Interviewer: How can a helix cover nonpolar side chains and glycine-containing loops while accommodating the charges around them? That is the problem posed by this site on a DUF1857-domain-containing protein from Agaricales.

Target: MSKLSFASSRLVNPPGIEPVITEAQLWAGLQRKVRFPTEFVPAITSCEVISDTGTKVRPSFPSRTTHTLTTHRGQVVRSVSILGGAAAREEVELHEYTIAYFDMPETGNRITNLVSYDEEDRLLLTFSFAGGIPGYDTAASGAARPSAKELNTRIGPAVEHTIQTIRKMLVDGKLA

Starting 70-residue minibinder: RRRRLRRELEEAEREFREAQREYEEFLREYESSGDDDDDDEEEREELLEKLYILFQYMYYAYYQLQREDR

A model of the two together, with the target as the first chain:
Amino acid sequence: MSKLSFASSRLVNPPGIEPVITEAQLWAGLQRKVRFPTEFVPAITSCEVISDTGTKVRPSFPSRTTHTLTTHRGQVVRSVSILGGAAAREEVELHEYTIAYFDMPETGNRITNLVSYDEEDRLLLTFSFAGGIPGYDTAASGAARPSAKELNTRIGPAVEHTIQTIRKMLVDGKLA
Amino acid sequence: RRRRLRRELEEAEREFREAQREYEEFLREYESSGDDDDDDEEEREELLEKLYILFQYMYYAYYQLQREDR
Repeated sequence: MSKLSFASSRLVNPPGIEPVITEAQLWAGLQRKVRFPTEFVPAITSCEVISDTGTKVRPSFPSRTTHTLTTHRGQVVRSVSILGGAAAREEVELHEYTIAYFDMPETGNRITNLVSYDEEDRLLLTFSFAGGIPGYDTAASGAARPSAKELNTRIGPAVEHTIQTIRKMLVDGKLA
Repeated sequence: RRRRLRRELEEAEREFREAQREYEEFLREYESSGDDDDDDEEEREELLEKLYILFQYMYYAYYQLQREDR
């Protein structure tokens, strides 16, 4: 069996929750998490941003033409350590308001943070994991994929915690 | 080194599953009671943070094992 992938979504603003997080505020929080993950994950002991292009307008074609196609994407390369463990290099590709791809080039893993809306126009945050999920690598004898409920329970708390951290930052006036 | 990472991942997985059961039990009690106060919200947040920390630890240990295999 190849390595598993899964995505888990949560409502950003469940009914009755205050304050309500806007799309812009959610994206600002995700941008902050990319650059300052220690504020979101207590187990992360250090993060070094190695390079950061910001979300700048870039040409999509070779520069020898006068016509420039622009894209709203950025790149951040960072090195992250957890509880004194070996640093992990992550290459982050940002598509303004919508997507952060976190690539781990040494293994080919990709994590995606995705901002989307459901059919009722409710704001959603989705995290997806490609290239394997801890605890479910090739150990699954009999080839059955774990249930969606089991995978959602494993991954969903990461989404919920991220939303909750952003909401607290709004209350504390830390998220501009 | 690889053996240490594998043991760390196994321990983190065990701790995660225990925390996961604790959180699921909390949610069942929280939803069935219908009572929602500040102490319950704080406990939910604390359990959620615990799960997230353990998941992150598992993921980076898992990543390091994949790295060692390549």

Designer: The structures and binding outcomes are all predictions, with no measurements behind them. Each candidate makes substitutions in the parent, the best binder so far.

Interviewer: True or false: Tyr23Phe + Arg44Ser + Glu45Arg + Tyr63Lys binds less tightly than the parent.

Designer: True, as predicted. Lys63 reaches target Asn109 but gives up tyrosine's packing against target Ala88, Met104 and Thr107. Phe23 loses a hydrogen bond to target Glu160, and Arg45 a salt bridge to target Lys168.

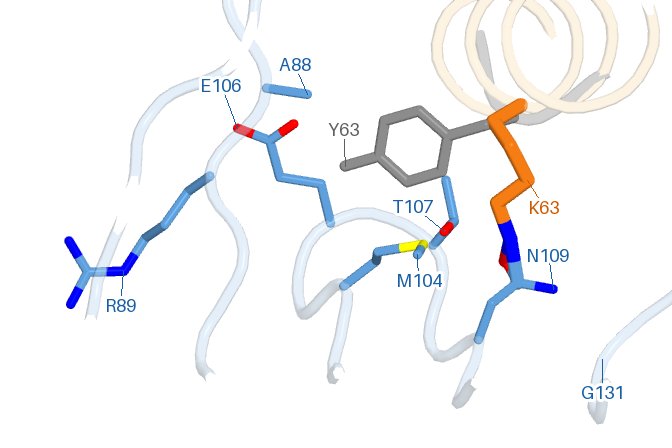
Tyr63Lys, old side chain gray and new orange, with target residues including Met104 and Asn109 in blue. The close-ups each come from a single predicted structure, whose polar contacts are dashed; only those that persist from model to model count as bonds in the text.

Interviewer: Would dropping Glu45Arg + Tyr63Phe + Gln66Phe + Arg70Val mean missing a better binder?

Designer: No, predicted binding declines. Phe63 still packs, but the salt bridge to target Lys168 goes, and the nonpolar replacements at 66 and 70 forfeit hydrogen bonds to target Asn109, Gly131 and Thr107.

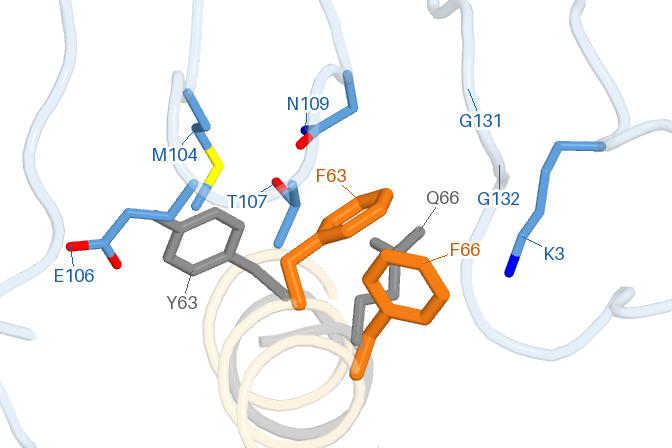
Tyr63Phe + Gln66Phe beside target Thr107, Asn109 and Gly131.

Interviewer: What does Phe16Gln + Glu49Gln + Tyr59Asn + Gln64Tyr do to affinity?

Designer: It sharply reduces predicted affinity, leaving no reliable model of the complex. The parent's Tyr59, on the second helix, fills a pocket of target Met104, Ile111, Phe129 and Pro134. Small, polar asparagine probably suits it poorly, though four changes obscure the cause.

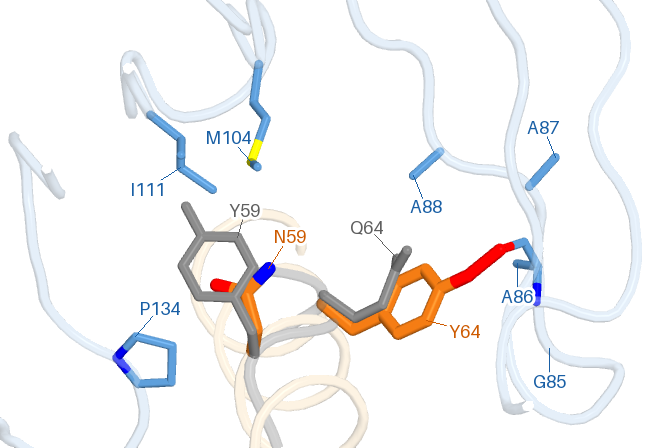
Tyr59Asn + Gln64Tyr with target Ala86, Met104 and Ile111.

Interviewer: Rate Arg44Trp + Tyr59Ile: helps, hurts, or neutral?

Designer: Hurts, by prediction. Trp44 gains packing with target Gln164, but Ile59 keeps only target Phe129 and Pro134, suggesting that this pocket needs reach as well as hydrophobicity.

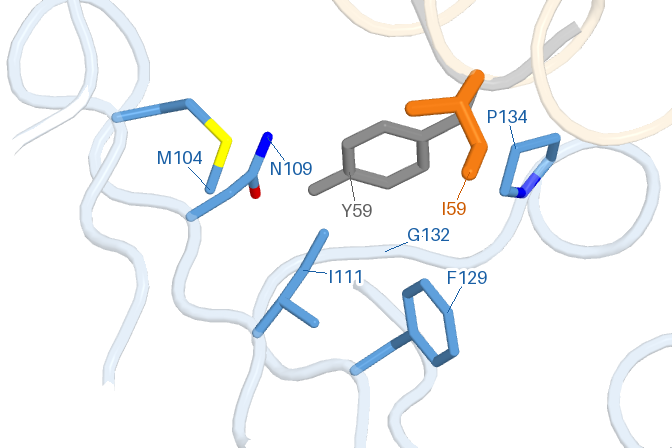
Tyr59Ile among target Met104, Ile111, Phe129 and Pro134.

Interviewer: True or false: Tyr63Gln + Gln66Glu weakens binding.

Designer: True, in the model. Gln63 only grazes target Met104 and Thr107, which the ring covered. Glu66 trades hydrogen bonds to target Asn109 and Gly131 for a salt bridge with target Lys3, apparently insufficient compensation.

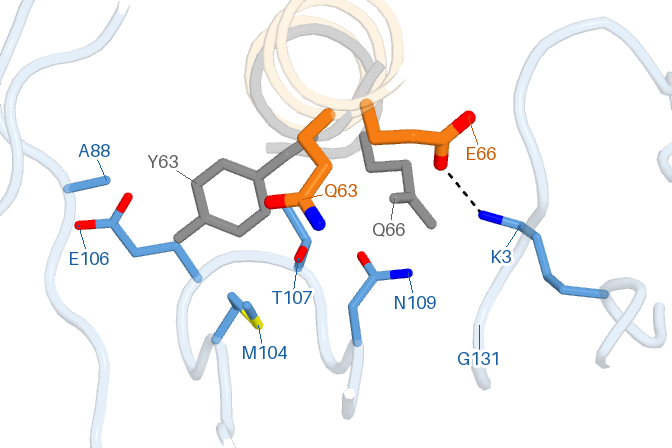
Tyr63Gln + Gln66Glu near target Lys3, Met104 and Asn109.

Interviewer: I'm tempted to drop Arg17Met + Phe55Met + Gln56Met + Tyr59Phe. Would I miss an improvement?

Designer: No, predicted binding falls steeply, and the binder cannot be placed with confidence. The parent's Arg17 pairs with target Glu150, and its rings at 55 and 59 both meet target Phe129. Disturbing these together may be costly.

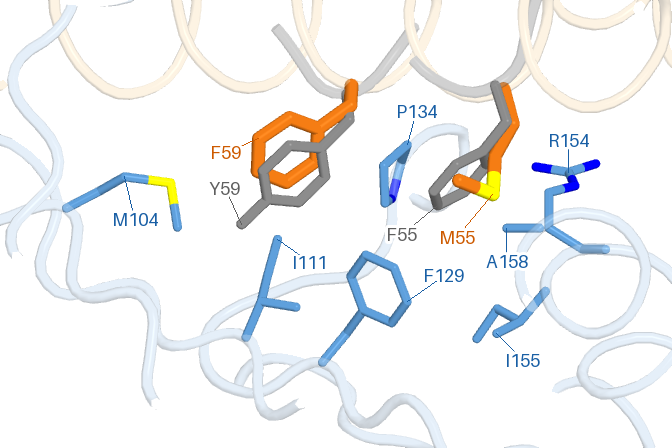
Tyr59Phe + Phe55Met around target Phe129, Pro134 and Ile155.

Interviewer: How does Phe16Leu + Arg44Gln + Leu48Arg + Phe55Met affect affinity?

Designer: It lowers computed affinity. Leu16 and Met55 retain the rings' partners, and Arg48 pairs with target Glu160 while leaving target His161. Salt bridges to target Arg154 and Lys168 disappear, perhaps outweighing the new one.

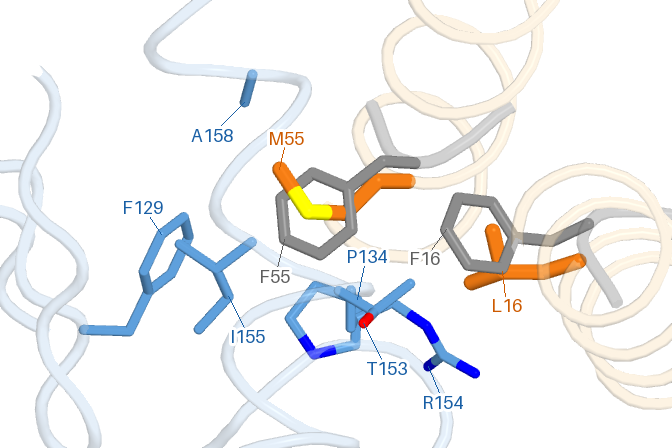
Phe55Met + Phe16Leu beside target Phe129, Arg154 and Ile155.

Interviewer: Does Tyr52Ser + Tyr62Phe help, hurt, or neither?

Designer: It helps predicted binding and becomes the parent. Ser52 gives up contacts with target Lys33, Val41 and Ala158 but hydrogen-bonds to target His161. Phe62 stays against target Gly132 and Pro134, packing that needs no hydroxyl. Binder Tyr59 also gains a hydrogen bond to target Asn109. The helix may settle better, but neither substitution can be credited alone.

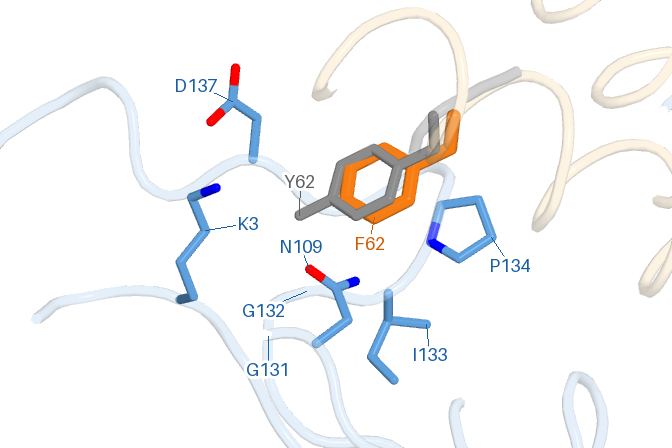
Tyr62Phe with target Gly132, Pro134 and Asp137.

Interviewer: True or false: Glu13Gln + Tyr59Met binds less tightly than this new parent.

Designer: True, by a wide predicted margin. Neutral Gln13 loses the salt bridge to target Arg154. Met59 loses target Met104 and the hydrogen bond to target Asn109, so a flexible chain seems an incomplete replacement for tyrosine.

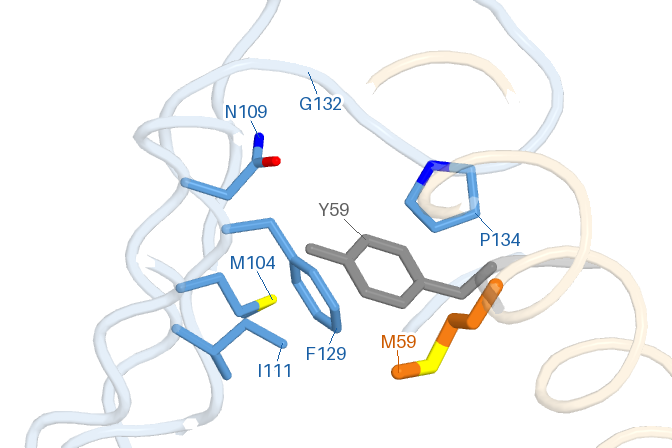
Tyr59Met among target Met104, Asn109 and Phe129.

Interviewer: Would discarding Leu51Ile + Ile53Val + Phe62Gln + Arg67His cost me a better binder?

Designer: No, modelled binding is far weaker. Positions 51 and 53 keep their partners, making the other changes likelier causes. Gln62 leaves target Gly132 and Pro134 for Asp137, while His67 loses the salt bridge to target Glu106 and hydrogen bonds to the target backbone at Ala86 and Ala87.

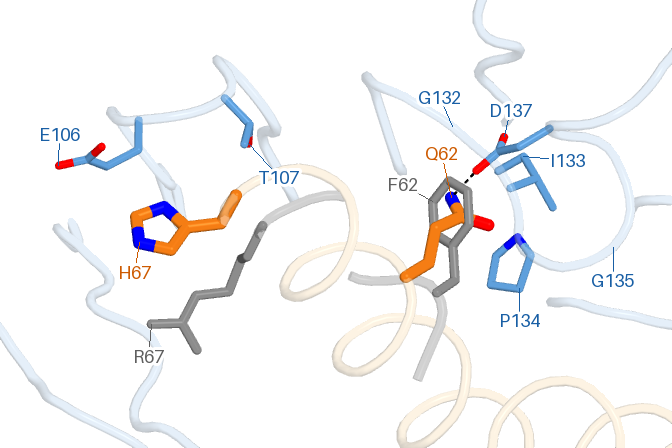
Phe62Gln + Arg67His near target Glu106, Pro134 and Asp137.

Interviewer: What happens to affinity with Glu8Arg + Asp35Pro + Ile53Ser + Arg70Gln?

Designer: Predicted affinity rises, and all four carry forward. Arg8, on the first helix, gains a hydrogen bond to the backbone of target Gly84, and binder Glu45 regains its salt bridge to target Lys168. Ser53 still meets target Pro42, loop residue Pro35 makes no lasting contact, and Gln70 loses a hydrogen bond to target Thr107. The gains plausibly outweigh the losses, but no substitution is isolated.

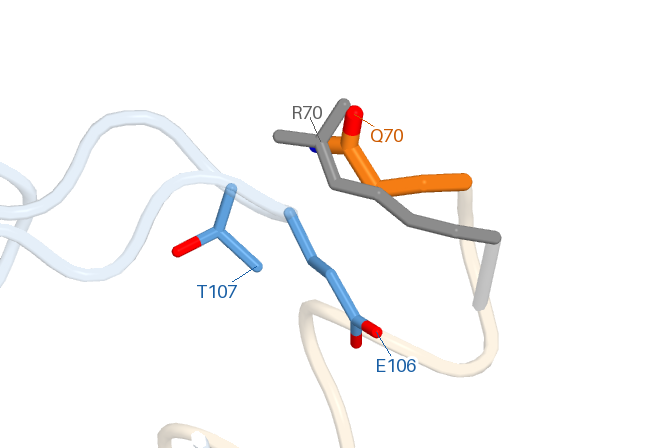
Arg70Gln beside target Glu106 and Thr107.

Interviewer: Rate Glu49Lys + Arg67Phe.

Designer: Neutral in the prediction, so the parent stays. Phe67 rests against target Glu106 without arginine's salt bridge, while Lys49 adds contact with target Pro42, possibly compensating.

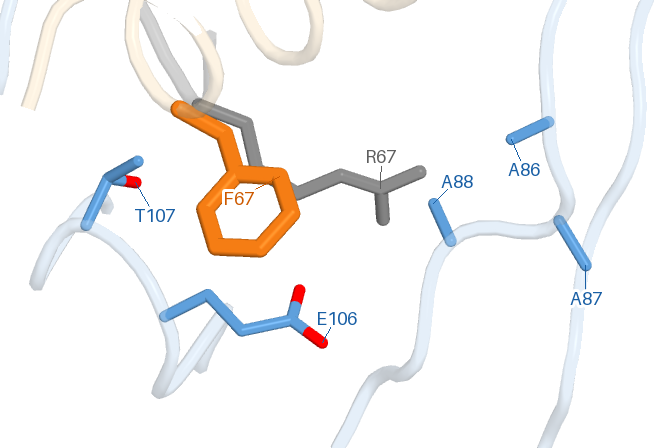
Arg67Phe near target Ala87, Glu106 and Thr107.

Interviewer: True or false: Arg17Met + Leu51Met loosens binding.

Designer: False; predicted binding is roughly equal, and neither is kept. Met17 removes a positive charge near target Arg154 but hardly contacts it. Met51 offers target Pro157 nonpolar packing, as leucine does.

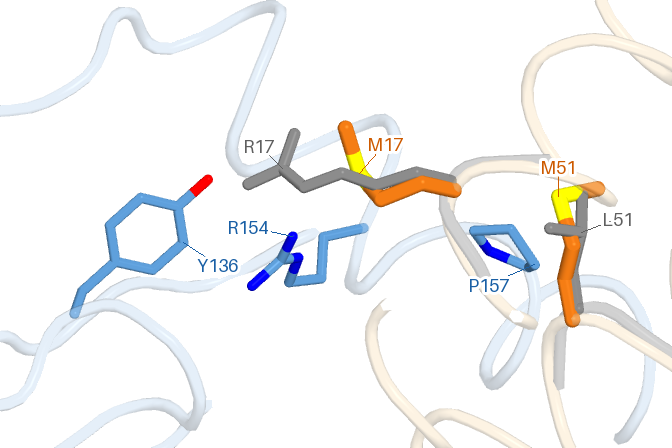
Arg17Met + Leu51Met with target Arg154 and Pro157.

Interviewer: If I drop Phe16Leu + Tyr59Glu + Gln66Arg + Gln70Arg, do I miss a gain?

Designer: No, expected binding is much poorer. Glu59 retains only target Pro134 and brings charge to a largely nonpolar pocket. Arg66 keeps its hydrogen bonds but sits near target Lys3, which probably repels it.

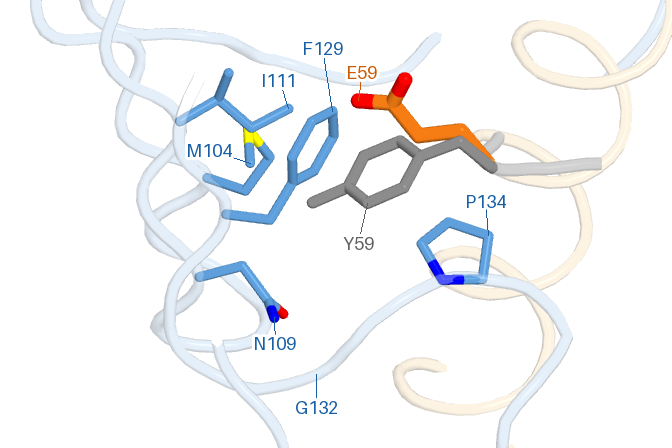
Tyr59Glu among target Met104, Ile111 and Pro134.

Interviewer: What does Arg44Gln + Leu51Lys + Ser53Gln + Tyr59Phe do to affinity?

Designer: It greatly reduces computed affinity. Phe59 preserves the pocket packing but cannot hydrogen-bond to target Asn109. Gln44 loses this parent's salt bridge to target Glu160, Lys51 puts charge beside target Pro157, and binder Tyr60 loses some packing. The missing hydroxyl is only one suspect.

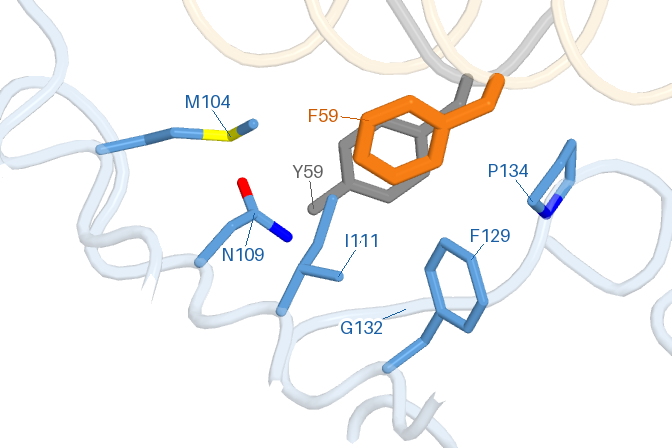
Tyr59Phe with target Asn109, Ile111 and Phe129.

Interviewer: Phe16Tyr + Arg44Asn: helpful, harmful, or neutral?

Designer: Harmful to predicted binding. Tyr16 adds hydrogen bonds to the target backbone at Thr153 and Arg154, but Asn44 loses the salt bridge to target Glu160. The new bonds may not repay that loss and the cost of stripping water from the hydroxyl.

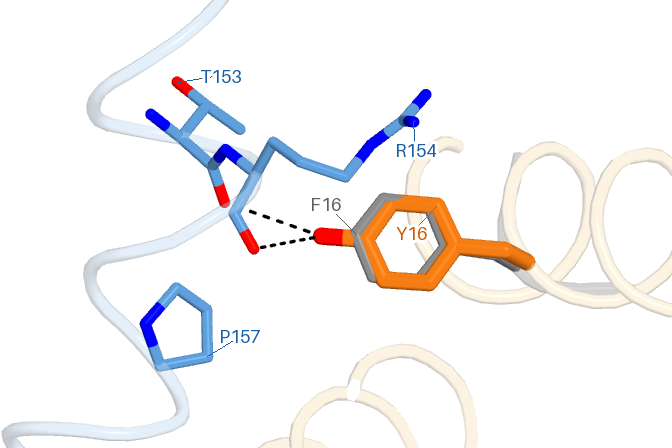
Phe16Tyr beside target Thr153 and Arg154.

Interviewer: True or false: Glu24Phe + Arg44Lys + Gln56Met + Tyr57Phe binds less tightly.

Designer: False; it is predicted to match the parent, which stays. Met56 and Phe57 maintain packing with target Val41 and Ile82. Both position 44's salt bridge and binder Tyr59's hydrogen bond disappear, so neither looks indispensable.

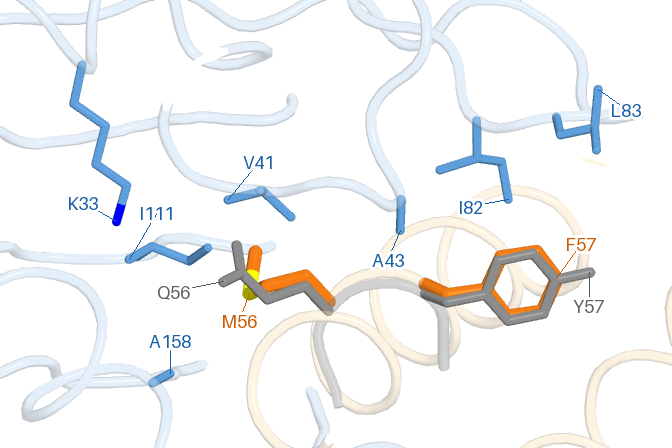
Tyr57Phe + Gln56Met near target Val41 and Ile82.

Interviewer: Would leaving out Glu24Phe + Gln64Met sacrifice a better binder?

Designer: No, modelled binding is about the same. Phe24 settles against target Thr153, and Met64 exchanges a hydrogen bond to target Ala86 for contact with target Ile82, which binder Tyr57 loses. The trade appears even.

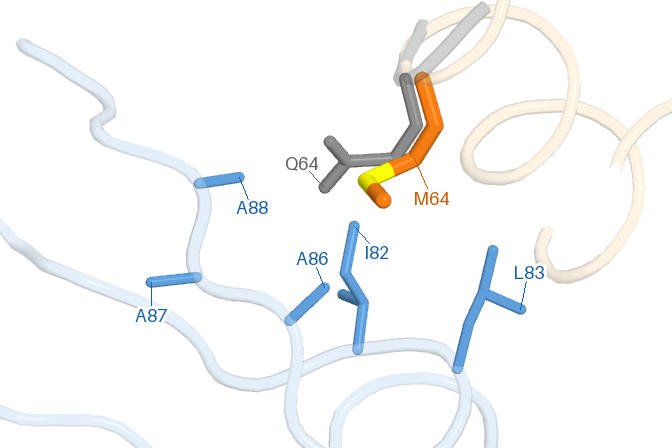
Gln64Met beside target Ile82 and Ala86.

Interviewer: Which design is best overall?

Designer: The one carrying Glu8Arg + Asp35Pro + Tyr52Ser + Ile53Ser + Tyr62Phe + Arg70Gln. It is predicted to bind far better than the start, with a confidently modelled interface.

Its sequence: RRRRLRRRLEEAEREFREAQREYEEFLREYESSGPDDDDDEEEREELLEKLSSLFQYMYYAFYQLQREDQ

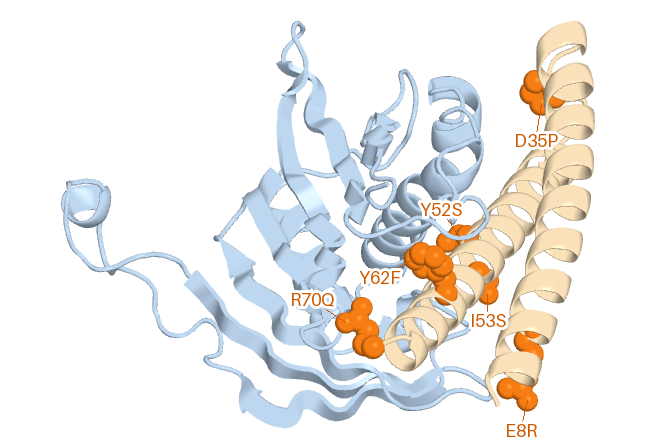
The final complex, target pale blue and binder pale orange, with side chains that differ from the start as orange spheres.

Interviewer: What does this target want from a binder?

Designer: The predictions favor an aromatic face on the second helix: Phe55 and Tyr59 around target Phe129, Tyr60 and Tyr63 against target Ala88 and Met104, and Phe62 over target Pro134. Leu48 and Leu51 cover target Pro157, while serine suffices at 52 and 53.

Around that core, they favor complementary charges, with Glu13 facing target Arg154, Glu45 facing target Lys168 and Arg44 facing target Glu160, plus hydrogen-bond donors at 8 and 66 for the target's loops.

They argue against replacing Tyr59, removing the rings at 62 or 63, or adding charge to nonpolar patches. Every candidate that changes Tyr59 fares worse, although always alongside other substitutions.